Mutating a minibinder against methenyltetrahydrofolate cyclohydrolase

The target is methenyltetrahydrofolate cyclohydrolase from Halobacteroidaceae.

Target sequence: MIEEEKIGKFLDDFASDKHTPGGGSAAALSGALGAASTCMVASLTVGKDDYADVKEKMEELIADTTELKDDYLELVDKDMEVFNDFMEALKLPKETEEEKEKRAEALKEASIEATEVPFAMAKKSLEVLKQALIAAKKGNIQAVSDAGVGAIEAWAALEAAELNVNINLASMNNEEYVAKKRQEMKELKEEAKELKEEVLEITNEKIG

Starting binder: DDDDDDAQEEVEDLAERIAQRAEEGEMDEDEAEEALDELLEAIERNGANISQQMFQLAIMLANMVLQ

A model of the two together, with the target as the first chain:
């Protein structure tokens, strides 16, 4: 479980020649930091008398960003499971036509899953950006820079995840799935870019 | 300097040769299947760690097989 691992050990392994943790884990941890930074804004807001009128909204933001943070950590484990699932599919028997068909189905499912995990990270990054916008607009002005940091980290997570999606799509011989996923990523990234820019504009304006 | 290092290098060299063939457009579906079998057998025989590059190669070859 990634959430129980010491940060120093994770970084040592990531910097090494080991196959895990890989780039997908780094993307997910960036996203988790983005969610946590955004959550911190809400946490520093909810107990302040001056912000009593946004208390309920900040409580929702804490709940939503906590879920997003936990989802990213779960996606780290899922990315490692995809690797194992793919290797097991490769080992399936292939002597009879029935065996070949089952193996082909397993490989196809594992290949799609290998793409869907980093795509899920990108989708979560868009949601973090939406939460960061709320934090920047309505949160404690003394913590507004942390909303900006949250947006930067979520954007970095999205771009890293996109690279992992693109690597998998480039090797795939499934034109319909590839075209659909490329369009979904494009639309996701366009919306996320606008949100990131708005959060940073608000943040910088409020810092002065 | 031990047997594990030599075994790992052997599998990595094999993966590099397979990747080169695939990159040069020298593989059809049957050849991709044979390359996958060869890579998996070498990994298993040598107890090798699978690098990120080997994993991406295996995904690419599997997708060629799935045509």
């Amino acid at each position: 479980m990634i959430e129980e691992e010491k940060i120093g050990k994770f970084l040592d392994d990531f910097a090494s020649d080991k196959h895990t943790p890989g780039g997908g884990s780094a993307a997910a941890l960036s996203g988790a930091l983005g969610a946590a930074s955004t959550c911190m804004v809400a946490s520093l807001t909810v107990g302040k008398d001056d912000y009593a009128d946004v208390k309920e909204k900040m409580e929702e933001l804490i709940a939503d960003t906590t879920e997003l943070k936990d989802d990213y950590l779960e996606l780290v484990d899922k990315d490692m499971e995809v690797f194992n699932d793919f290797m097991e599919a490769l080992k399936l028997p292939k002597e009879t036509e029935e065996e070949k068909e089952k193996r082909a189905e397993a490989l196809k499912e594992a290949s799609i899953e290998a793409t869907e995990v980093p795509f899920a990270m990108a989708k979560k990054s868009l949601e973090v950006l939406k939460q960061a916008l709320i934090a920047a607009k309505k949160g404690n002005i003394q913590a507004v820079s942390d909303a900006g940091v949250g947006a930067i980290e979520a954007w970095a997570a999205l771009e890293a995840a996109e690279l992992n999606v693109n690597i998998n799509l480039a090797s795939m011989n499934n034109e319909e799935y590839v075209a659909k996923k490329r369009q979904e990523m494009k639309e996701l990234k366009e919306e996320a870019k606008e949100l990131k820019e708005e959060v940073l504009e608000i943040t910088n304006e409020k810092i002065g | 300097d031990d047997d594990d290092d030599d075994a790992q290098e052997e599998v990595e060299d094999l993966a590099e040769r397979i990747a080169q063939r695939a990159e040069e457009g020298e593989m059809d579906e049957d050849e991709a299947e044979e390359a996958l079998d060869e890579l998996l057998e070498a990994i298993e025989r040598n107890g090798a760690n699978i690098s990120q590059q080997m994993f991406q190669l295996a995904i690419m070859l599997a997708n060629m097989v799935l045509q």

All structures and binding outcomes here are predicted by a model, and none is measured in an assay.

Problem: Binder loop residue Gln67 rests against target Asn173. Should Gln67Tyr be considered a downgrade from the starting baseline?

Solution: No, it is predicted to be a lateral move. Tyrosine also reaches target Asn174, without evident benefit, so the baseline stays.

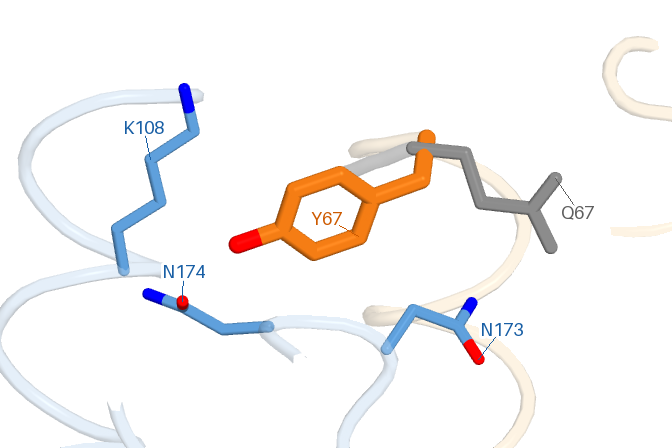
Gln67Tyr near Lys108, Asn173 and Asn174, with the old side chain gray, the new one orange and target residues blue. The close-ups each come from a single predicted structure, whose polar contacts are dashed; the discussion ignores those that don't recur across predictions.

Problem: Binder Glu33, in helix 2, forms salt bridges with target Lys94 and Arg103, while Ala58, in helix 3, grazes target Phe86 and Leu90. Is binding worse or better with Glu33Asp+Ala58Met?

Solution: Better, the model predicts, and this becomes the baseline. Aspartate keeps the bridges, and methionine lies against target Met87 and Leu90. Filling that hydrophobic space may help, though neither mutation is tested alone.

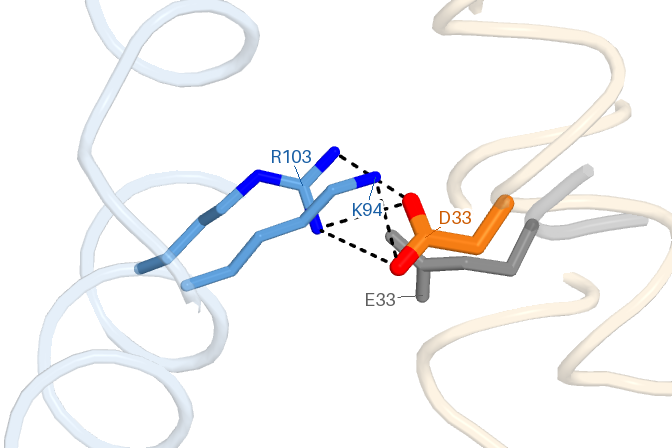
Glu33Asp beside target Lys94 and Arg103.

Problem: Binder Leu36, in helix 2, touches target Leu90, and Leu66, in helix 3, meets target Ala104, Leu107 and Lys108. Does Leu36Ile+Leu66Ile make the binder stick better?

Solution: No, predicted binding stays roughly level, and the baseline stands. Of those partners only Ala104 is lost, suggesting both sites tolerate a similar hydrophobic shape.

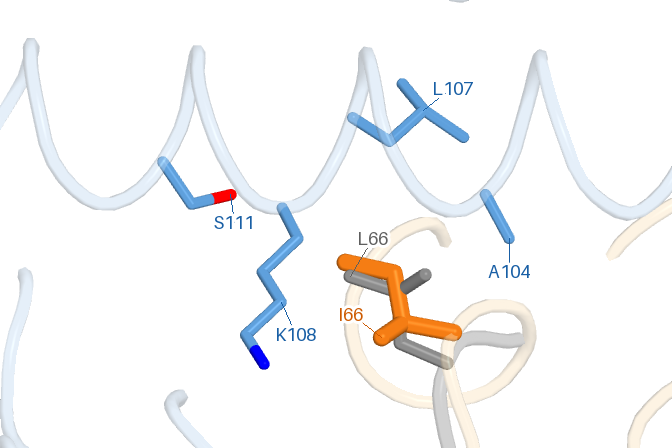
Leu66Ile with target Ala104, Leu107 and Lys108.

Problem: In binder helix 3, Gln53 has no lasting target contact, Met60 touches target Ser171, and Asn63 hydrogen bonds to that serine. Claim: Gln53Glu+Met60Ile+Asn63Gln beats the baseline. Agree or disagree?

Solution: Agree, it is predicted to bind better and is carried forward. Gln63 hydrogen bonds to target Ser111 and the Asn173 backbone, while Glu53 and Ile60 make little or no contact. Glutamine's longer reach is a plausible reason, but this step does not isolate it.

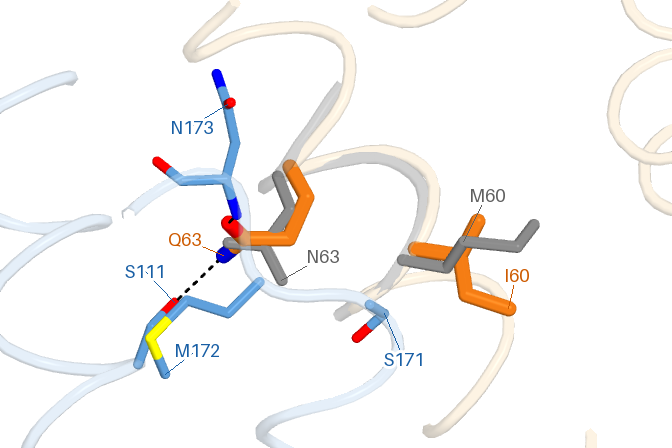
Asn63Gln and Met60Ile near target Ser111, Ser171, Met172 and Asn173.

Problem: Binder Asp33 pairs with target Lys94 and Arg103, and Leu66 sits against target Ala104, Leu107 and Lys108. Identify the impact of Asp33Ser+Leu66Met.

Solution: Predicted binding strength decreases sharply. Methionine keeps the packing, but serine offers only a hydrogen bond to Lys94, and binder Gln63 loses its hydrogen bonds. Both the missing charge and the disturbed polar site may matter.

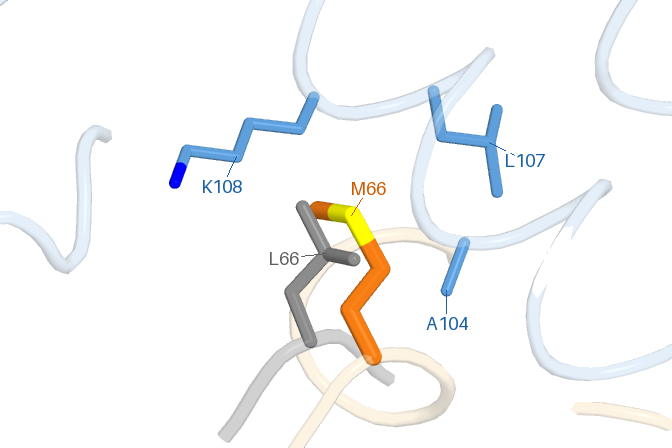
Leu66Met against target Ala104, Leu107 and Lys108.

Problem: Binder Leu40, in helix 2, brushes target Met87 and Leu90, and Ala62, in helix 3, contacts target Phe86. Is Leu40Val+Ala62Gly a downgrade?

Solution: Yes, a large predicted downgrade. Valine meets Met87 and Leu90, but glycine loses Phe86. Both replacements also favor helices less, which could compound that loss.

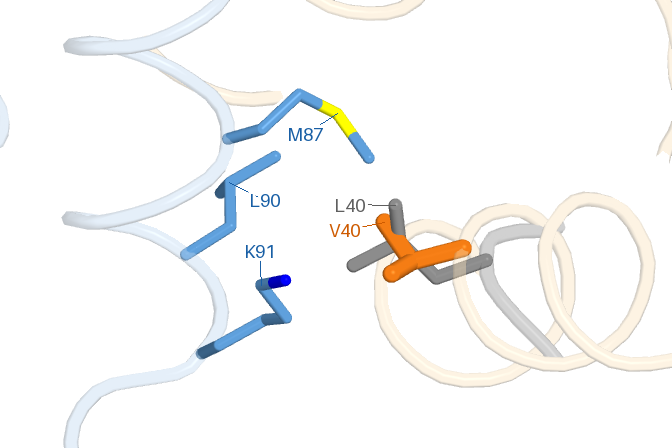
Leu40Val beside target Met87, Leu90 and Lys91.

Problem: Binder loop residue Ile50 touches target Phe83 and Met87, Gln63 bonds to target Ser111 and Asn173, and Val65 skims target Arg103. Is binding worse or better with Ile50Val+Gln63Asn+Val65Ile?

Solution: Worse, by prediction. Val50 loses Met87, Asn63 bonds to target Ser171 instead, and Ile65 remains peripheral. Shorter reach at 50 or 63 may be responsible.

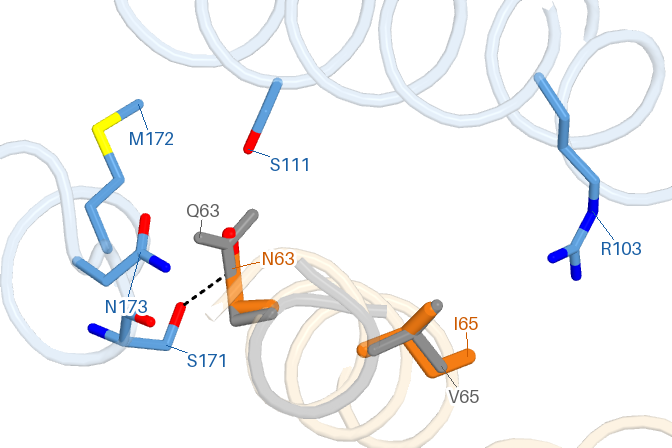
Gln63Asn and Val65Ile with target Arg103, Ser111, Ser171 and Asn173.

Problem: Binder Ile50 lies on target Phe83 and Met87, while Gln52, in helix 3, hardly reaches target Asp17, Lys18 and His19. In your view, does Ile50Leu+Gln52Met improve binding?

Solution: No, it makes modelled binding worse. Both new side chains touch His19, but Leu50 gives up Met87, apparently a poor exchange.

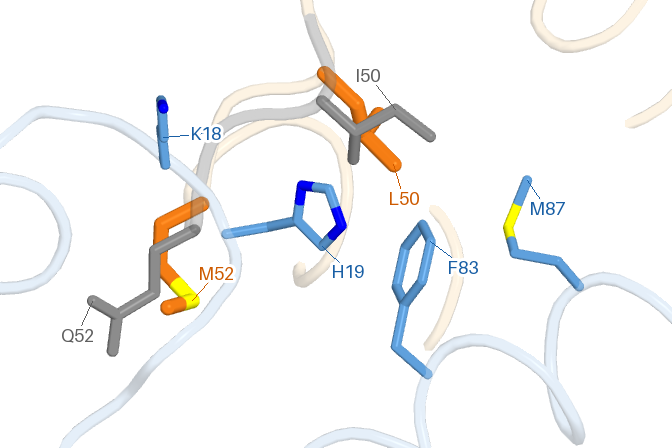
Ile50Leu+Gln52Met near target Lys18, His19, Phe83 and Met87.

Problem: Binder Gln63 links target Ser111 and the Asn173 backbone. Claim: Gln63Arg gives a better binder. Agree or disagree?

Solution: Disagree; it is predicted to bind worse. Arginine hydrogen bonds to target Ser111, Asn168 and Ser171, yet neither it nor the binder's Leu66 backbone bonds to Asn173. Fitting a bulky charge here may cost more than the new bonds return.

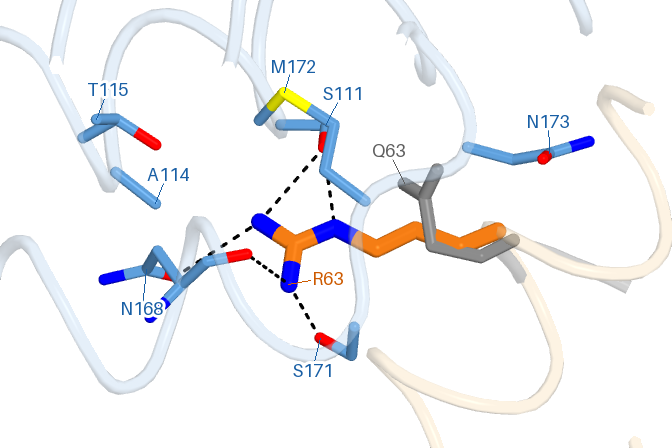
Gln63Arg among target Ser111, Asn168, Ser171 and Asn173.

Problem: Binder Ile50 contacts target Phe83 and Met87, and its backbone bonds to target His19. Identify the impact of Ile50Val alone.

Solution: Computed binding strength is essentially unaffected, and the baseline stays. Valine keeps His19 and Phe83, so the lost Met87 contact seems dispensable. This points toward Gln63Asn or Val65Ile as the trouble in the earlier triple mutation.

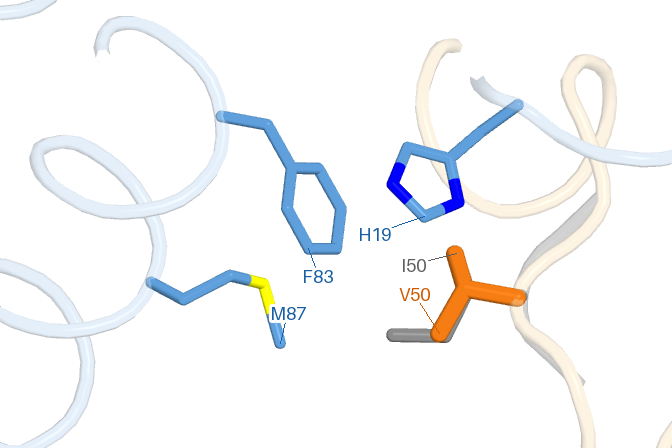
Ile50Val with target His19, Phe83 and Met87.

Problem: Binder Asp33 bridges target Lys94 and Arg103, and Phe55, in helix 3, meets target Phe83 and Phe86. Should Asp33Glu+Phe55Thr count as a downgrade?

Solution: Yes, the model predicts a severe one. Glutamate preserves the salt bridges, but threonine loses Phe86, and binder Met58 leaves target Leu90. Removing the aromatic ring is the likelier cause.

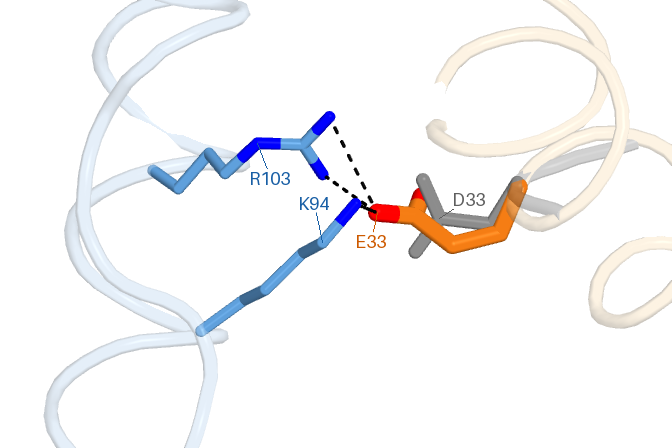
Asp33Glu beside target Lys94 and Arg103.

Problem: Binder Leu40 grazes target Met87 and Leu90, Ile60 brushes target Ser171, and Gln63 bonds to target Ser111 and Asn173. Is binding worse or better with Leu40Gln+Ile60Val+Gln63Phe?

Solution: Far worse in the prediction. Gln40 and Val60 engage those neighbors more closely, but the binder shifts. Phe63 touches Ser111 and Asn173 without hydrogen bonding, which probably contributes.

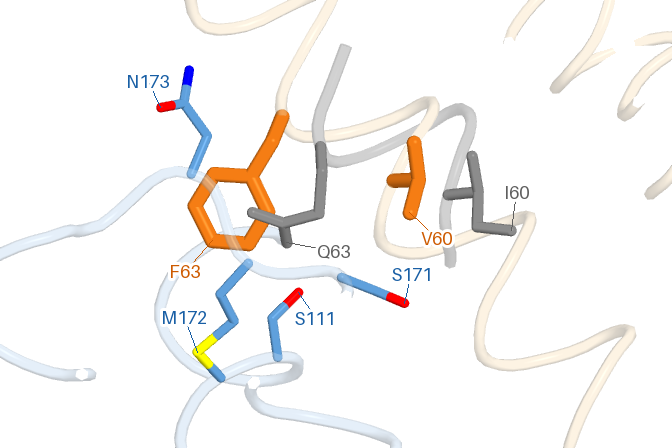
Gln63Phe and Ile60Val near target Ser111, Ser171, Met172 and Asn173.

Problem: Besides hydrogen bonding, binder Gln63 leans on target Ser171 and Met172. Does Gln63Leu make the binder stick better?

Solution: No, predicted binding becomes much worse. Leucine retains that packing but cannot make the side-chain hydrogen bonds, suggesting this site needs a polar tip.

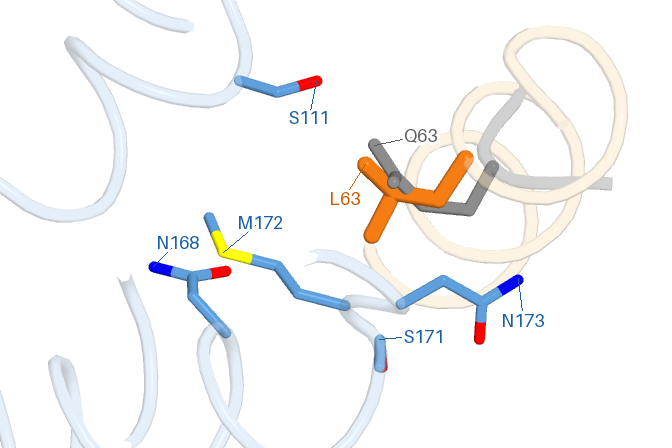
Gln63Leu with target Ser111, Ser171, Met172 and Asn173.

Problem: Binder Phe55 contacts target Phe83 and Phe86, and Met58 covers target Met87 and Leu90. Claim: Phe55Tyr+Met58Arg improves on the baseline. Agree or disagree?

Solution: Disagree; it is predicted to bind far worse. The model cannot place the binder reliably, so contacts offer no explanation. Putting a charge against a hydrophobic patch is one possibility.

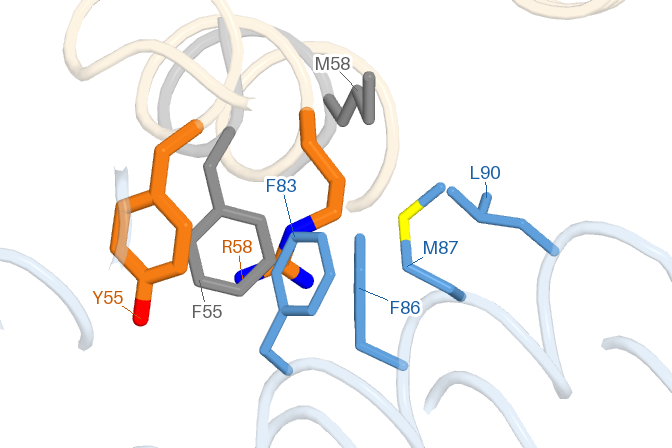
Phe55Tyr+Met58Arg laid onto the baseline's pose, with target Phe83, Phe86, Met87 and Leu90.

Problem: The baseline still has Phe55 against target Phe83 and Phe86. Is Phe55Tyr alone a downgrade?

Solution: No, it is a predicted upgrade and the new baseline. Tyrosine keeps those aromatic partners, and binder Ile50 gains packing against target His19, though the contacts do not clearly explain the benefit. This implicates Met58Arg in the previous step.

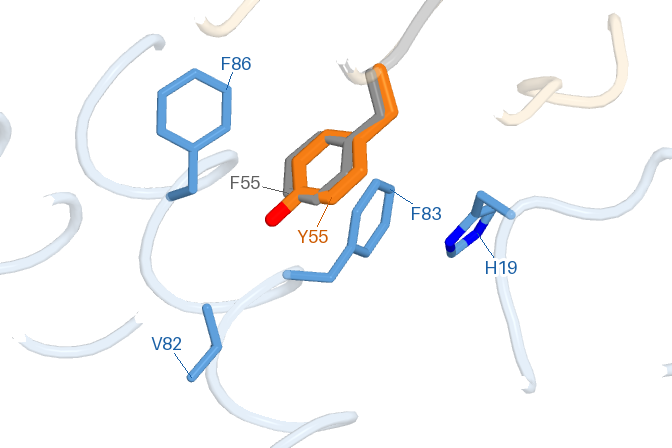
Phe55Tyr beside target His19, Phe83 and Phe86.

Problem: Binder Ala62 sits within helix 3, against target Phe86. Should Ala62Pro be considered a downgrade?

Solution: Yes, predicted binding falls steeply. Proline loses Phe86 and only skims target Leu90 and Leu107, while binder Asp33 loses its bridge to target Arg103. Lacking a backbone NH, proline probably distorts the helix.

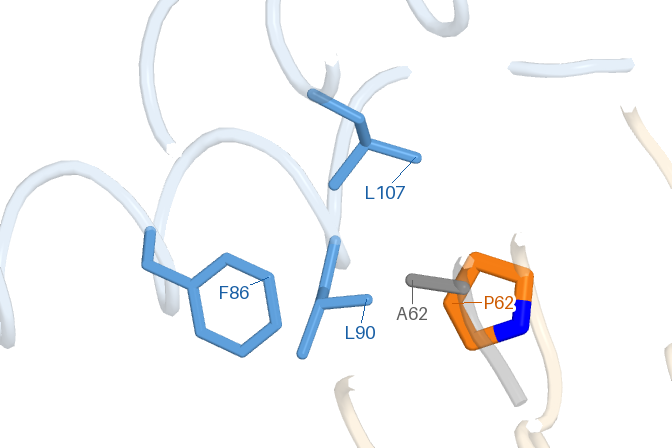
Ala62Pro near target Phe86, Leu90 and Leu107.

Problem: Binder loop residue Ser51 lightly touches target Asp17 and His19, and Ile59, in helix 3, contacts target Phe86. Is binding worse or better with Ser51Thr+Ile59Phe?

Solution: Better, as modelled, and both mutations are kept. Threonine settles against Asp17, while phenylalanine extends from Phe86 to target Ser111 and Asn168. Fuller packing at either position could explain the gain.

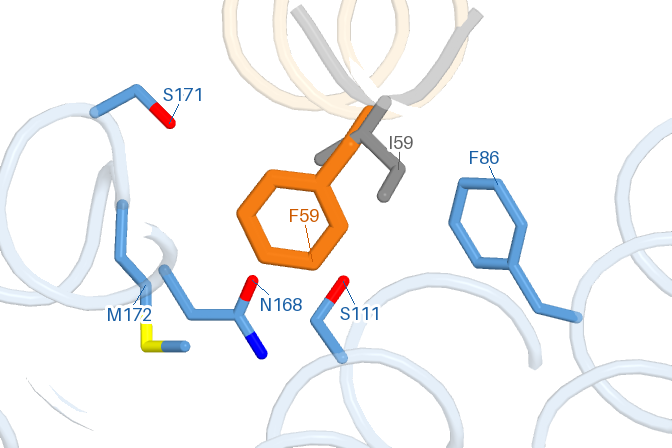
Ile59Phe among target Phe86, Ser111 and Asn168.

The best design carries Glu33Asp+Ser51Thr+Gln53Glu+Phe55Tyr+Ala58Met+Ile59Phe+Met60Ile+Asn63Gln and is predicted to bind far better than the start.

Final binder: DDDDDDAQEEVEDLAERIAQRAEEGEMDEDEADEALDELLEAIERNGANITQEMYQLMFILAQMVLQ

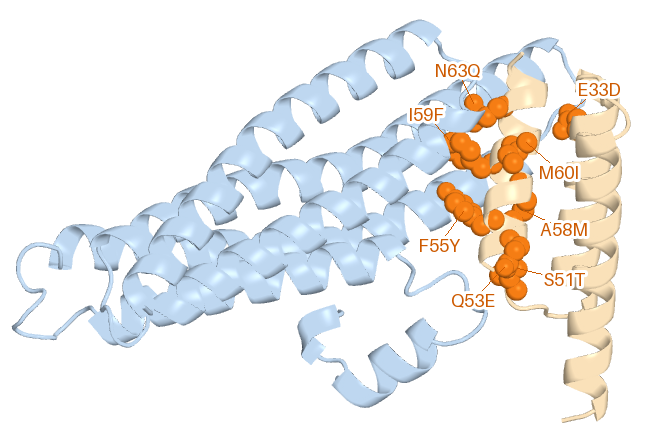
The final complex, with the target pale blue, the binder pale orange and side chains that differ from the start as orange spheres.

The predictions favor a binder helix that covers the target's hydrophobic Phe83, Phe86, Met87 and Leu90. On the binder, that means an aromatic ring at 55, preferably tyrosine, and a small, helix-friendly alanine at 62. Methionine at 58 and phenylalanine at 59 also fit, although each arrives with another mutation.

Around this core, the predictions favor an acidic residue at binder position 33 facing target Lys94 and Arg103, aliphatic side chains at 36, 50 and 66, and a neutral, polar glutamine at 63 reaching target Ser111 and the Asn173 backbone. They disfavor leucine or arginine at 63, arginine at 58 and proline at 62. Combined mutations also warn against glycine at 62, removing the ring at 55 and neutralizing position 33.